Scientist: Which surface does this nanobody cover on its target, a YCII-related domain-containing protein from Dothideomycetes?

The target sequence is MADSKQQWLCILPDGAGKLEKRMEVRPQHLEGVKPKFASGLVTMGGATLDEPVKEGEPMKINGSAMIVEADSEAEVKKLIESDIYYTTGVWDANKVQILPFKAAVWKGR

The starting binder is EVQLVESGGGVVQPGGSLRLSCVASRIIKRLTVMAWYRQTPGNQRDWLATISTSGNTNYADSVKGRFTVSRDNAKNTVYLQMNSLRPEDTALYYCRDYMYEYWGQGTLVTVSS

Predicted structure:
Amino acid sequence: MADSKQQWLCILPDGAGKLEKRMEVRPQHLEGVKPKFASGLVTMGGATLDEPVKEGEPMKINGSAMIVEADSEAEVKKLIESDIYYTTGVWDANKVQILPFKAAVWKGR
Amino acid sequence: EVQLVESGGGVVQPGGSLRLSCVASRIIKRLTVMAWYRQTPGNQRDWLATISTSGNTNYADSVKGRFTVSRDNAKNTVYLQMNSLRPEDTALYYCRDYMYEYWGQGTLVTVSS
Repeated sequence: MADSKQQWLCILPDGAGKLEKRMEVRPQHLEGVKPKFASGLVTMGGATLDEPVKEGEPMKINGSAMIVEADSEAEVKKLIESDIYYTTGVWDANKVQILPFKAAVWKGR
Repeated sequence: EVQLVESGGGVVQPGGSLRLSCVASRIIKRLTVMAWYRQTPGNQRDWLATISTSGNTNYADSVKGRFTVSRDNAKNTVYLQMNSLRPEDTALYYCRDYMYEYWGQGTLVTVSS
């Protein structure tokens, strides 16, 4: 019971060939996420990878994942669609996954 | 371990100029999308400028028109030309290649009379 806010797991694959564009607009993406994280609207966010990070080698980034607290899927879609990664085509709009989510365990960093 | 080295910091008076350099120091064969950040004590690092592999640039509003990022791919080097410096530009300046999760030690810029 307890929490009335619905969580949503968002899986946001990048489109083919979008890695440089992703890096180019990354500062604007992070600036947009900052207030959402501060307010609790986004509770986790990060990049997904083709393989684990290896020291001394470039990251193999292939997309994003985040957990959003919202009352409806429509609100989650609006949040995703307002992100510069979406508006500039970094995220593949056809592969967006929005899954209702219920965290059973959570350990912060 | 340290793969990018910032240099060119120093003490300068308001209105002055400095040019910072960022050089790949090890196995980074080709710089990718590069960015400059700065940090004052007790605060998060602030983004200043980005330069793409092809040379396209973008700037934070706070430095637009005063700072210019450029690159020399043959030397694996990125530069930050800082003009019309102000006391609020005093900070530790960092570069990074967005494909890697490393921060160097930075180079200190002090703007004071």

Colleague: It covers a helical stretch, including target Glu20, Met23, Arg26 and Pro27, and a loop from Glu55 to Met59. Numbering is sequential along each chain, without an antibody scheme. All structures and binding effects here are computed, not measured. Each design mutates the binder's parent sequence, the best so far, and is compared with it.

Scientist: Does Tyr102Asn, in CDR3, tend to improve or spoil binding?

Colleague: It is predicted to do neither. The tyrosine rests against target Glu55, while asparagine finds no lasting partner, so that contact seems dispensable. The parent sequence stays.

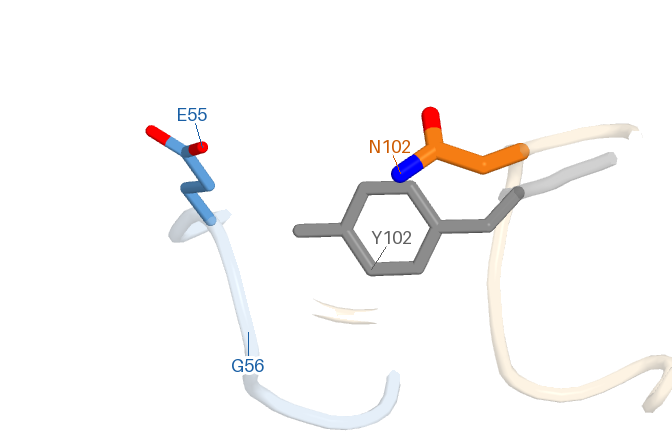
Tyr102Asn near target Glu55 and Gly56, with the old side chain gray, the new one orange and target residues blue. The close-ups each come from a single predicted structure, whose polar contacts are dashed; the discussion ignores those that don't recur across predictions.

Scientist: Is the binder worse after Tyr100Arg/Glu101Pro, both in CDR3?

Colleague: No, predicted binding is about the same. Tyr100 lies along target Gly56, Glu57 and Pro58; arginine keeps the last two contacts and hydrogen-bonds to Gly56's backbone. Glu101 only grazes target Met59, whereas proline packs against it and Val53. Binder Tyr98 loses target Met23, so gains and losses may cancel. Neither mutation is kept.

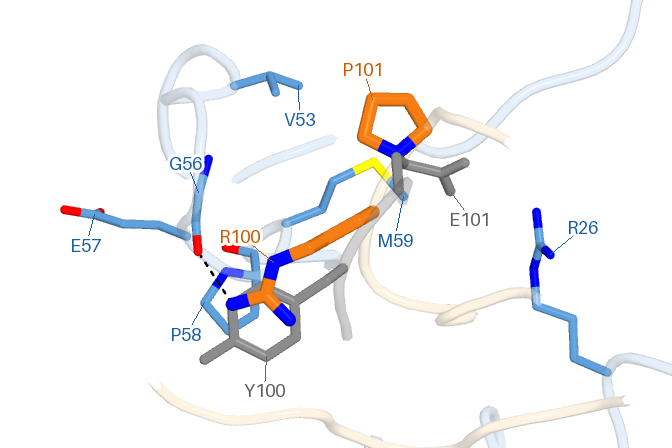
Tyr100Arg/Glu101Pro with target Arg26, Val53 and Gly56 through Met59.

Scientist: Is it true that Ser52Gln/Arg96Glu binds more poorly?

Colleague: No, it is predicted to bind more strongly, and becomes the parent sequence. In CDR3, Arg96 puts a positive charge near target Arg26, and glutamate turns that repulsion into a salt bridge. In CDR2, glutamine reaches further than serine, packing against target Glu20 and hydrogen-bonding to its backbone. Either mutation could contribute.

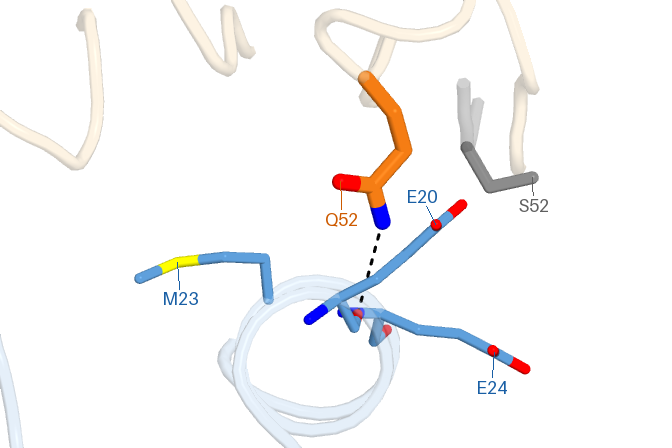
Ser52Gln beside target Glu20, Met23 and Glu24.

Scientist: What is the expected outcome of Tyr100Arg alone?

Colleague: Binding is likely much impaired, so it is dropped. Here Tyr100 both packs along the target loop and hydrogen-bonds to Gly56's backbone. The arginine variant has no reliable modelled placement. The ring may fit that loop better, although arginine was tolerated alongside Pro101 in the starting sequence.

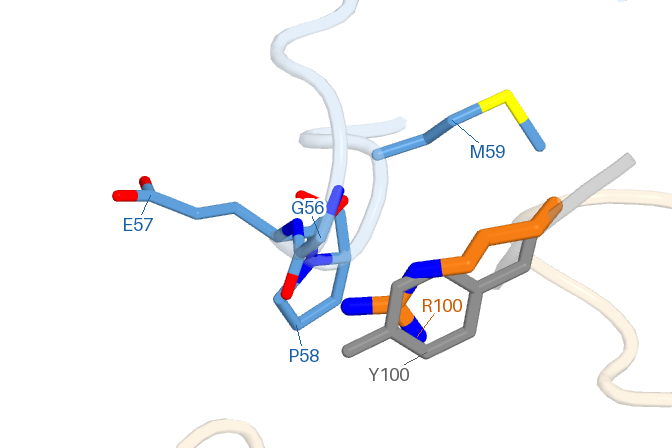
Tyr100Arg laid onto the parent's pose, beside target Gly56 through Met59.

Scientist: Does Glu96Arg/Met99Tyr help or hurt?

Colleague: It is predicted to hurt badly, and is discarded. The pair removes Glu96's salt bridge to target Arg26 and replaces CDR3's Met99, which nestles among target Leu19, Met23, Pro58 and Ile61. No dependable arrangement emerges. Renewed charge repulsion is plausible, but this design cannot separate the mutations.

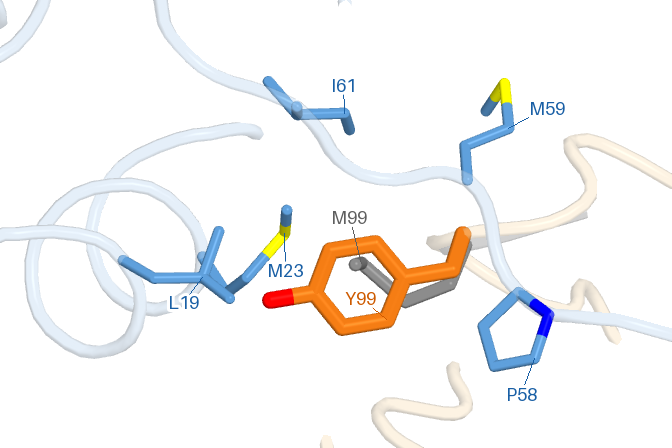
Met99Tyr laid onto the parent's pose, among target Leu19, Met23, Pro58, Met59 and Ile61.

Scientist: Is the binder worse after Ile28Thr/Tyr98Leu?

Colleague: Yes, far worse in the prediction, so the parent sequence stands. Ile28 in CDR1 only brushes target Gly56, while Tyr98 in CDR3 leans on target Met23 and Arg26. The variant's position is too uncertain for contacts to explain the loss.

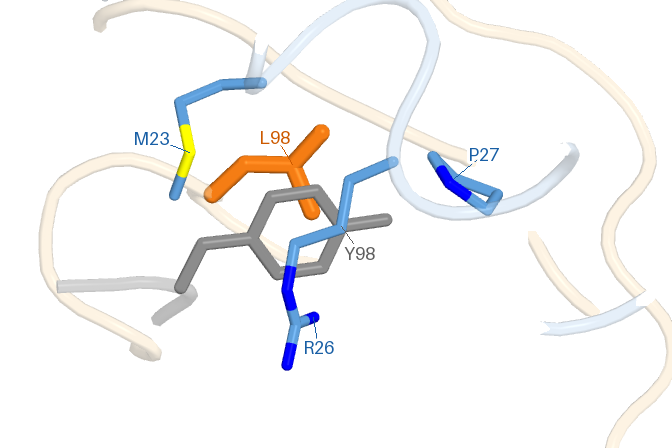
Tyr98Leu with target Met23, Arg26 and Pro27.

Scientist: Would I be right to expect poorer binding from Gln52Ser/Tyr98Leu?

Colleague: No, predicted binding is stronger, and both mutations carry forward. Leucine packs against target Met23 and Pro27, a nonpolar patch that suits it, in place of tyrosine's Met23 and Arg26. Restoring serine gives up the hydrogen bond to target Glu20, but binder Val33, Trp47 and Thr50 gain contacts with target Glu20, Gln28 and Glu24, respectively. The smaller side chains may let the binder settle against the helix. Leu98's effect seems to depend on the surrounding sequence.

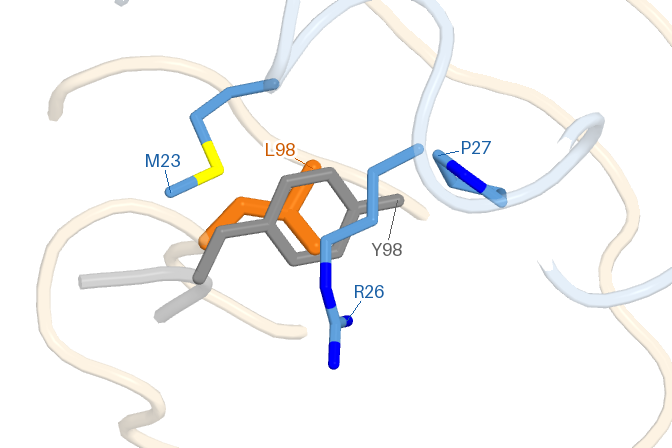
Tyr98Leu beside target Met23, Arg26 and Pro27.

Scientist: Give me the expected outcome of Tyr102Glu.

Colleague: Binding is likely impaired, and tyrosine stays. In this parent sequence it hydrogen-bonds to the backbone of target Gly56, while glutamate makes no persistent contact. Since neutral asparagine was tolerated earlier, the cost may come from losing this newer bond or from placing negative charge near target Glu55 and Glu57.

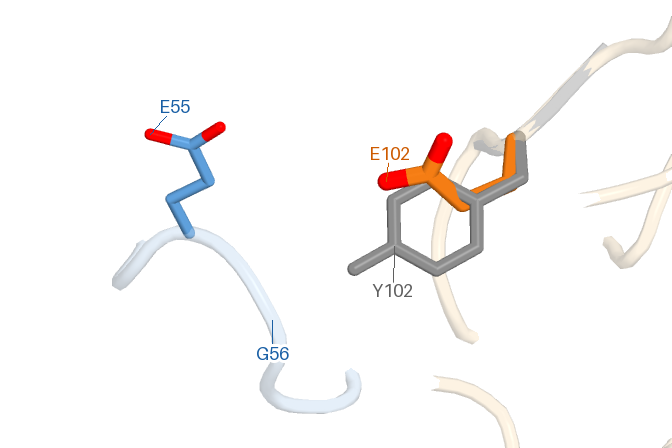
Tyr102Glu near target Glu55 and Gly56.

Scientist: Does Thr50Arg/Ser52Ile, in CDR2, improve or spoil binding?

Colleague: It is predicted to spoil it severely, and is set aside. Thr50 packs against target Glu24, and Ser52 lightly touches Glu20 and Glu24. Arginine might seem a natural partner for those acids, but the variant has no trustworthy binding position. The bulkier pair may crowd the helix, though Gln52 shows that some extra length can fit.

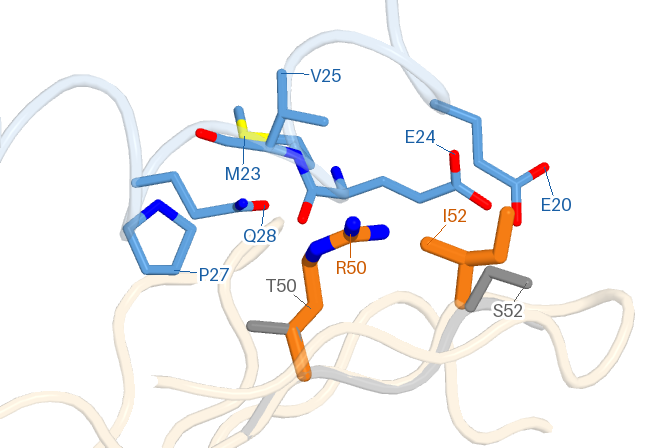
Thr50Arg/Ser52Ile laid onto the parent's pose, near target Glu20, Met23, Glu24, Pro27 and Gln28.

Scientist: Does Val33Ile, in CDR1, make a worse binder?

Colleague: Yes, it is predicted to bind worse, so valine remains. Both side chains touch target Glu20 and Met23, but binder Thr53 loses its packing and backbone hydrogen bond with Glu20. The extra carbon may nudge CDR2 away from the helix.

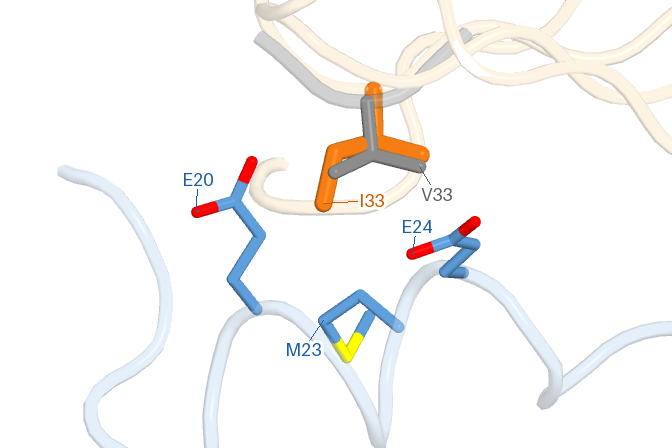
Val33Ile against target Glu20, Met23 and Glu24.

Scientist: Is it true that Met99Leu weakens binding?

Colleague: Yes, greatly in the prediction, and it is not kept. Leucine preserves the contacts with target Leu19 and Met23 and the backbone hydrogen bond with Met59, trading Glu20 for Pro58. However, binder Val33 loses target Glu20, and binder Glu101 loses a salt bridge it now makes with target Arg26. Branching close to the backbone may shift these neighbors, so hydrophobicity alone seems insufficient.

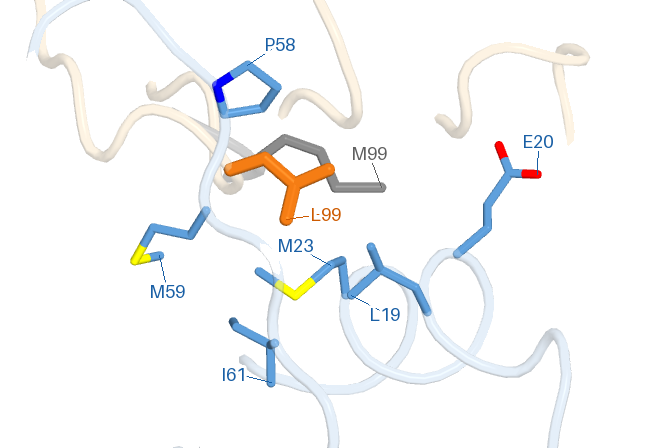
Met99Leu among target Leu19, Glu20, Met23, Pro58, Met59 and Ile61.

Scientist: What outcome is expected for Met99Phe/Tyr100Ser?

Colleague: Binding is likely far weaker, leaving the parent sequence unchanged. Phenylalanine packs against target Leu19, Met23 and Pro58 and keeps the backbone bond to Met59. Serine holds none of Tyr100's contacts along the target loop. That lost packing is a plausible cause, though phenylalanine may share the blame.

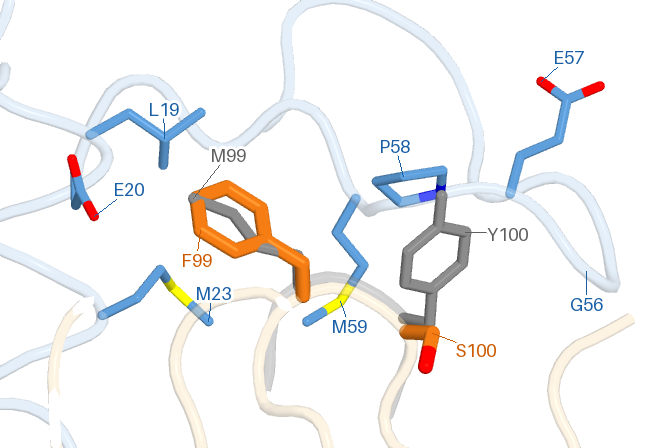
Met99Phe/Tyr100Ser with target Leu19, Glu20, Met23 and Gly56 through Met59.

Scientist: Does Thr32Gly/Tyr100Arg tend to help or harm?

Colleague: It is predicted to harm binding, and neither is retained. CDR1 position 32 has no stable target contact either way, though glycine could loosen its loop. Arg100 hydrogen-bonds to the backbone of target Gly56 and touches Glu57 and Pro58, but lacks tyrosine's packing on Gly56. Even beside an acidic loop, positive charge brings no evident advantage.

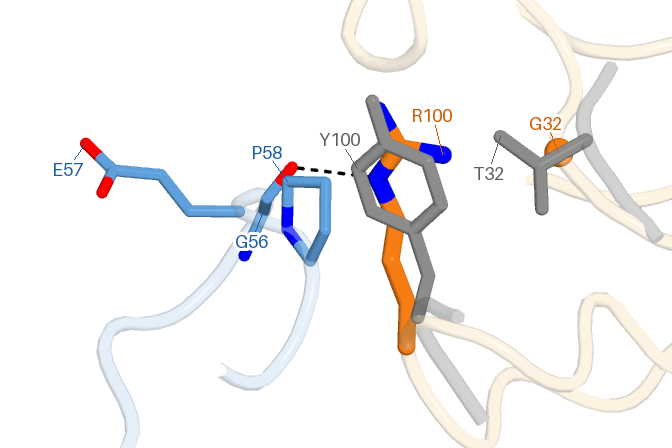
Thr32Gly/Tyr100Arg with target Gly56, Glu57 and Pro58.

Scientist: Is the binder worse after Met99Tyr alone?

Colleague: No, it is predicted to bind better, giving a new parent sequence. Tyrosine packs against target Leu19, Met23 and Pro58 and keeps the backbone bond to Met59. It also replaces methionine's packing on Glu20 with a hydrogen bond to that residue's backbone, presumably through the hydroxyl that leucine and phenylalanine lack. Its earlier poor showing may therefore reflect Arg96 or the different parent sequence.

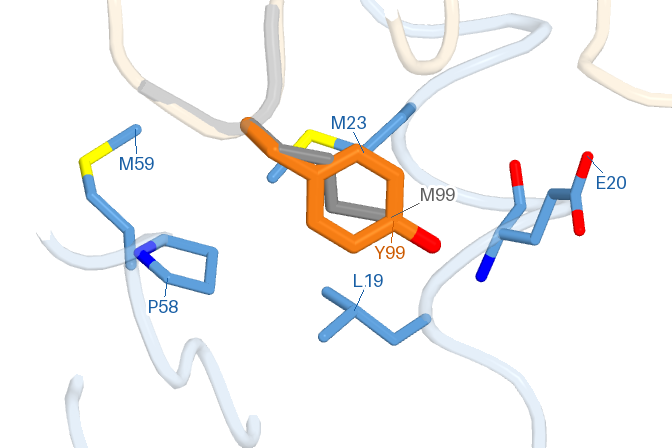
Met99Tyr among target Leu19, Glu20, Met23, Pro58 and Met59.

Scientist: Should I expect poorer binding from Ser54Lys/Tyr99Arg?

Colleague: Yes, predicted binding is poorer, so both are dropped. Lys54 in CDR2, like serine, hardly reaches target Glu20. Arg99 keeps tyrosine's packing partners and adds a hydrogen bond to target Met59's backbone, but loses the one to Glu20. CDR2 gains hydrogen bonds to target Glu24, while binder Val33 and Trp47 lose target Glu20 and Glu31, respectively. A charge may sit poorly in the largely nonpolar site around position 99.

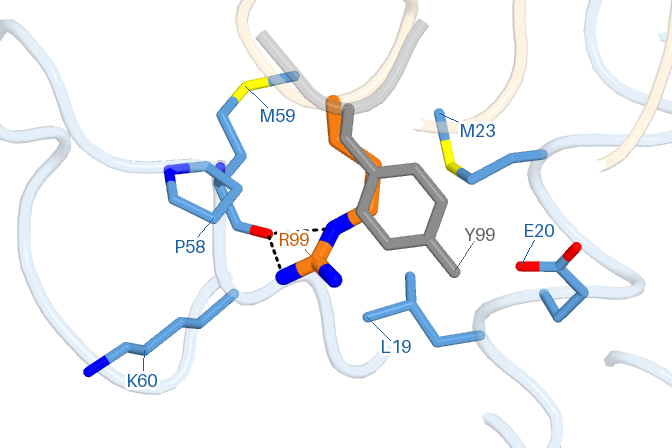
Tyr99Arg with target Leu19, Glu20, Met23, Pro58, Met59 and Lys60.

Scientist: And the expected outcome of Glu101Arg?

Colleague: Binding is likely impaired, so glutamate stays. Both residues pack against target Met59, but arginine forfeits the salt bridge to target Arg26 and probably repels it. Binder Tyr99 also loses its backbone bond to Met59, and framework Arg45 its bond to target Lys34.

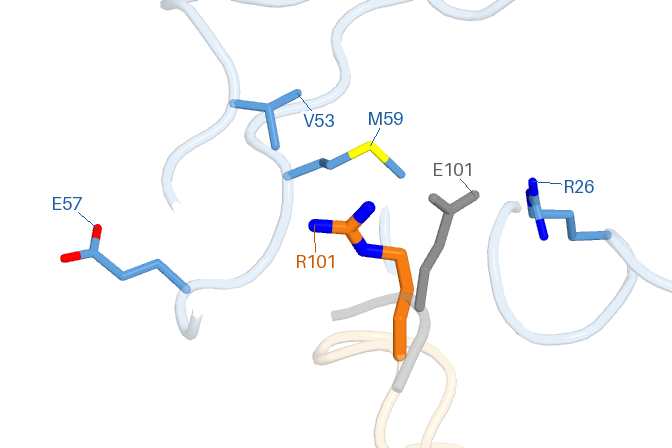
Glu101Arg near target Arg26, Val53, Glu57 and Met59.

Scientist: Which design is best overall?

Colleague: The one carrying Arg96Glu/Tyr98Leu/Met99Tyr, with position 52 back to serine. It has a confidently modelled interface and is predicted to bind far better than the starting binder.

Its sequence is EVQLVESGGGVVQPGGSLRLSCVASRIIKRLTVMAWYRQTPGNQRDWLATISTSGNTNYADSVKGRFTVSRDNAKNTVYLQMNSLRPEDTALYYCEDLYYEYWGQGTLVTVSS

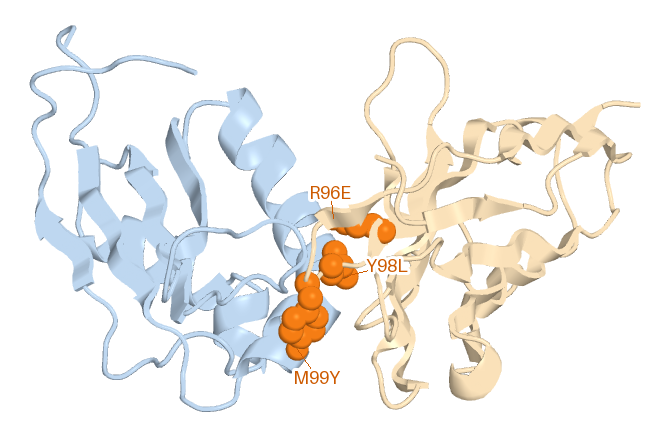
The final complex, with the target pale blue, the binder pale orange and side chains that differ from the start as orange spheres.

Scientist: What does this target want from a binder?

Colleague: The predictions favor a CDR3 that spans helix and loop. Binder Leu98 supplies nonpolar packing on target Met23 and Pro27. Tyr99 offers a ring to target Leu19, Met23 and Pro58, plus hydrogen bonds to the Glu20 and Met59 backbones. Tyr100 covers target Gly56 through Pro58. Near target Arg26, acidic side chains are favored at binder positions 96 and 101, although Glu101 makes the salt bridge in the final model.

Along the helix, the predictions favor compact binder residues, Val33, Thr50 and Ser52, with Thr53 hydrogen-bonding to target Glu20 and framework Trp47 covering target Pro27, Gln28 and Glu31. They argue against positive charge facing Arg26, glutamate at binder position 102, leucine at 99, giving up the ring at 100, and added bulk at 33 or at 50 and 52 together.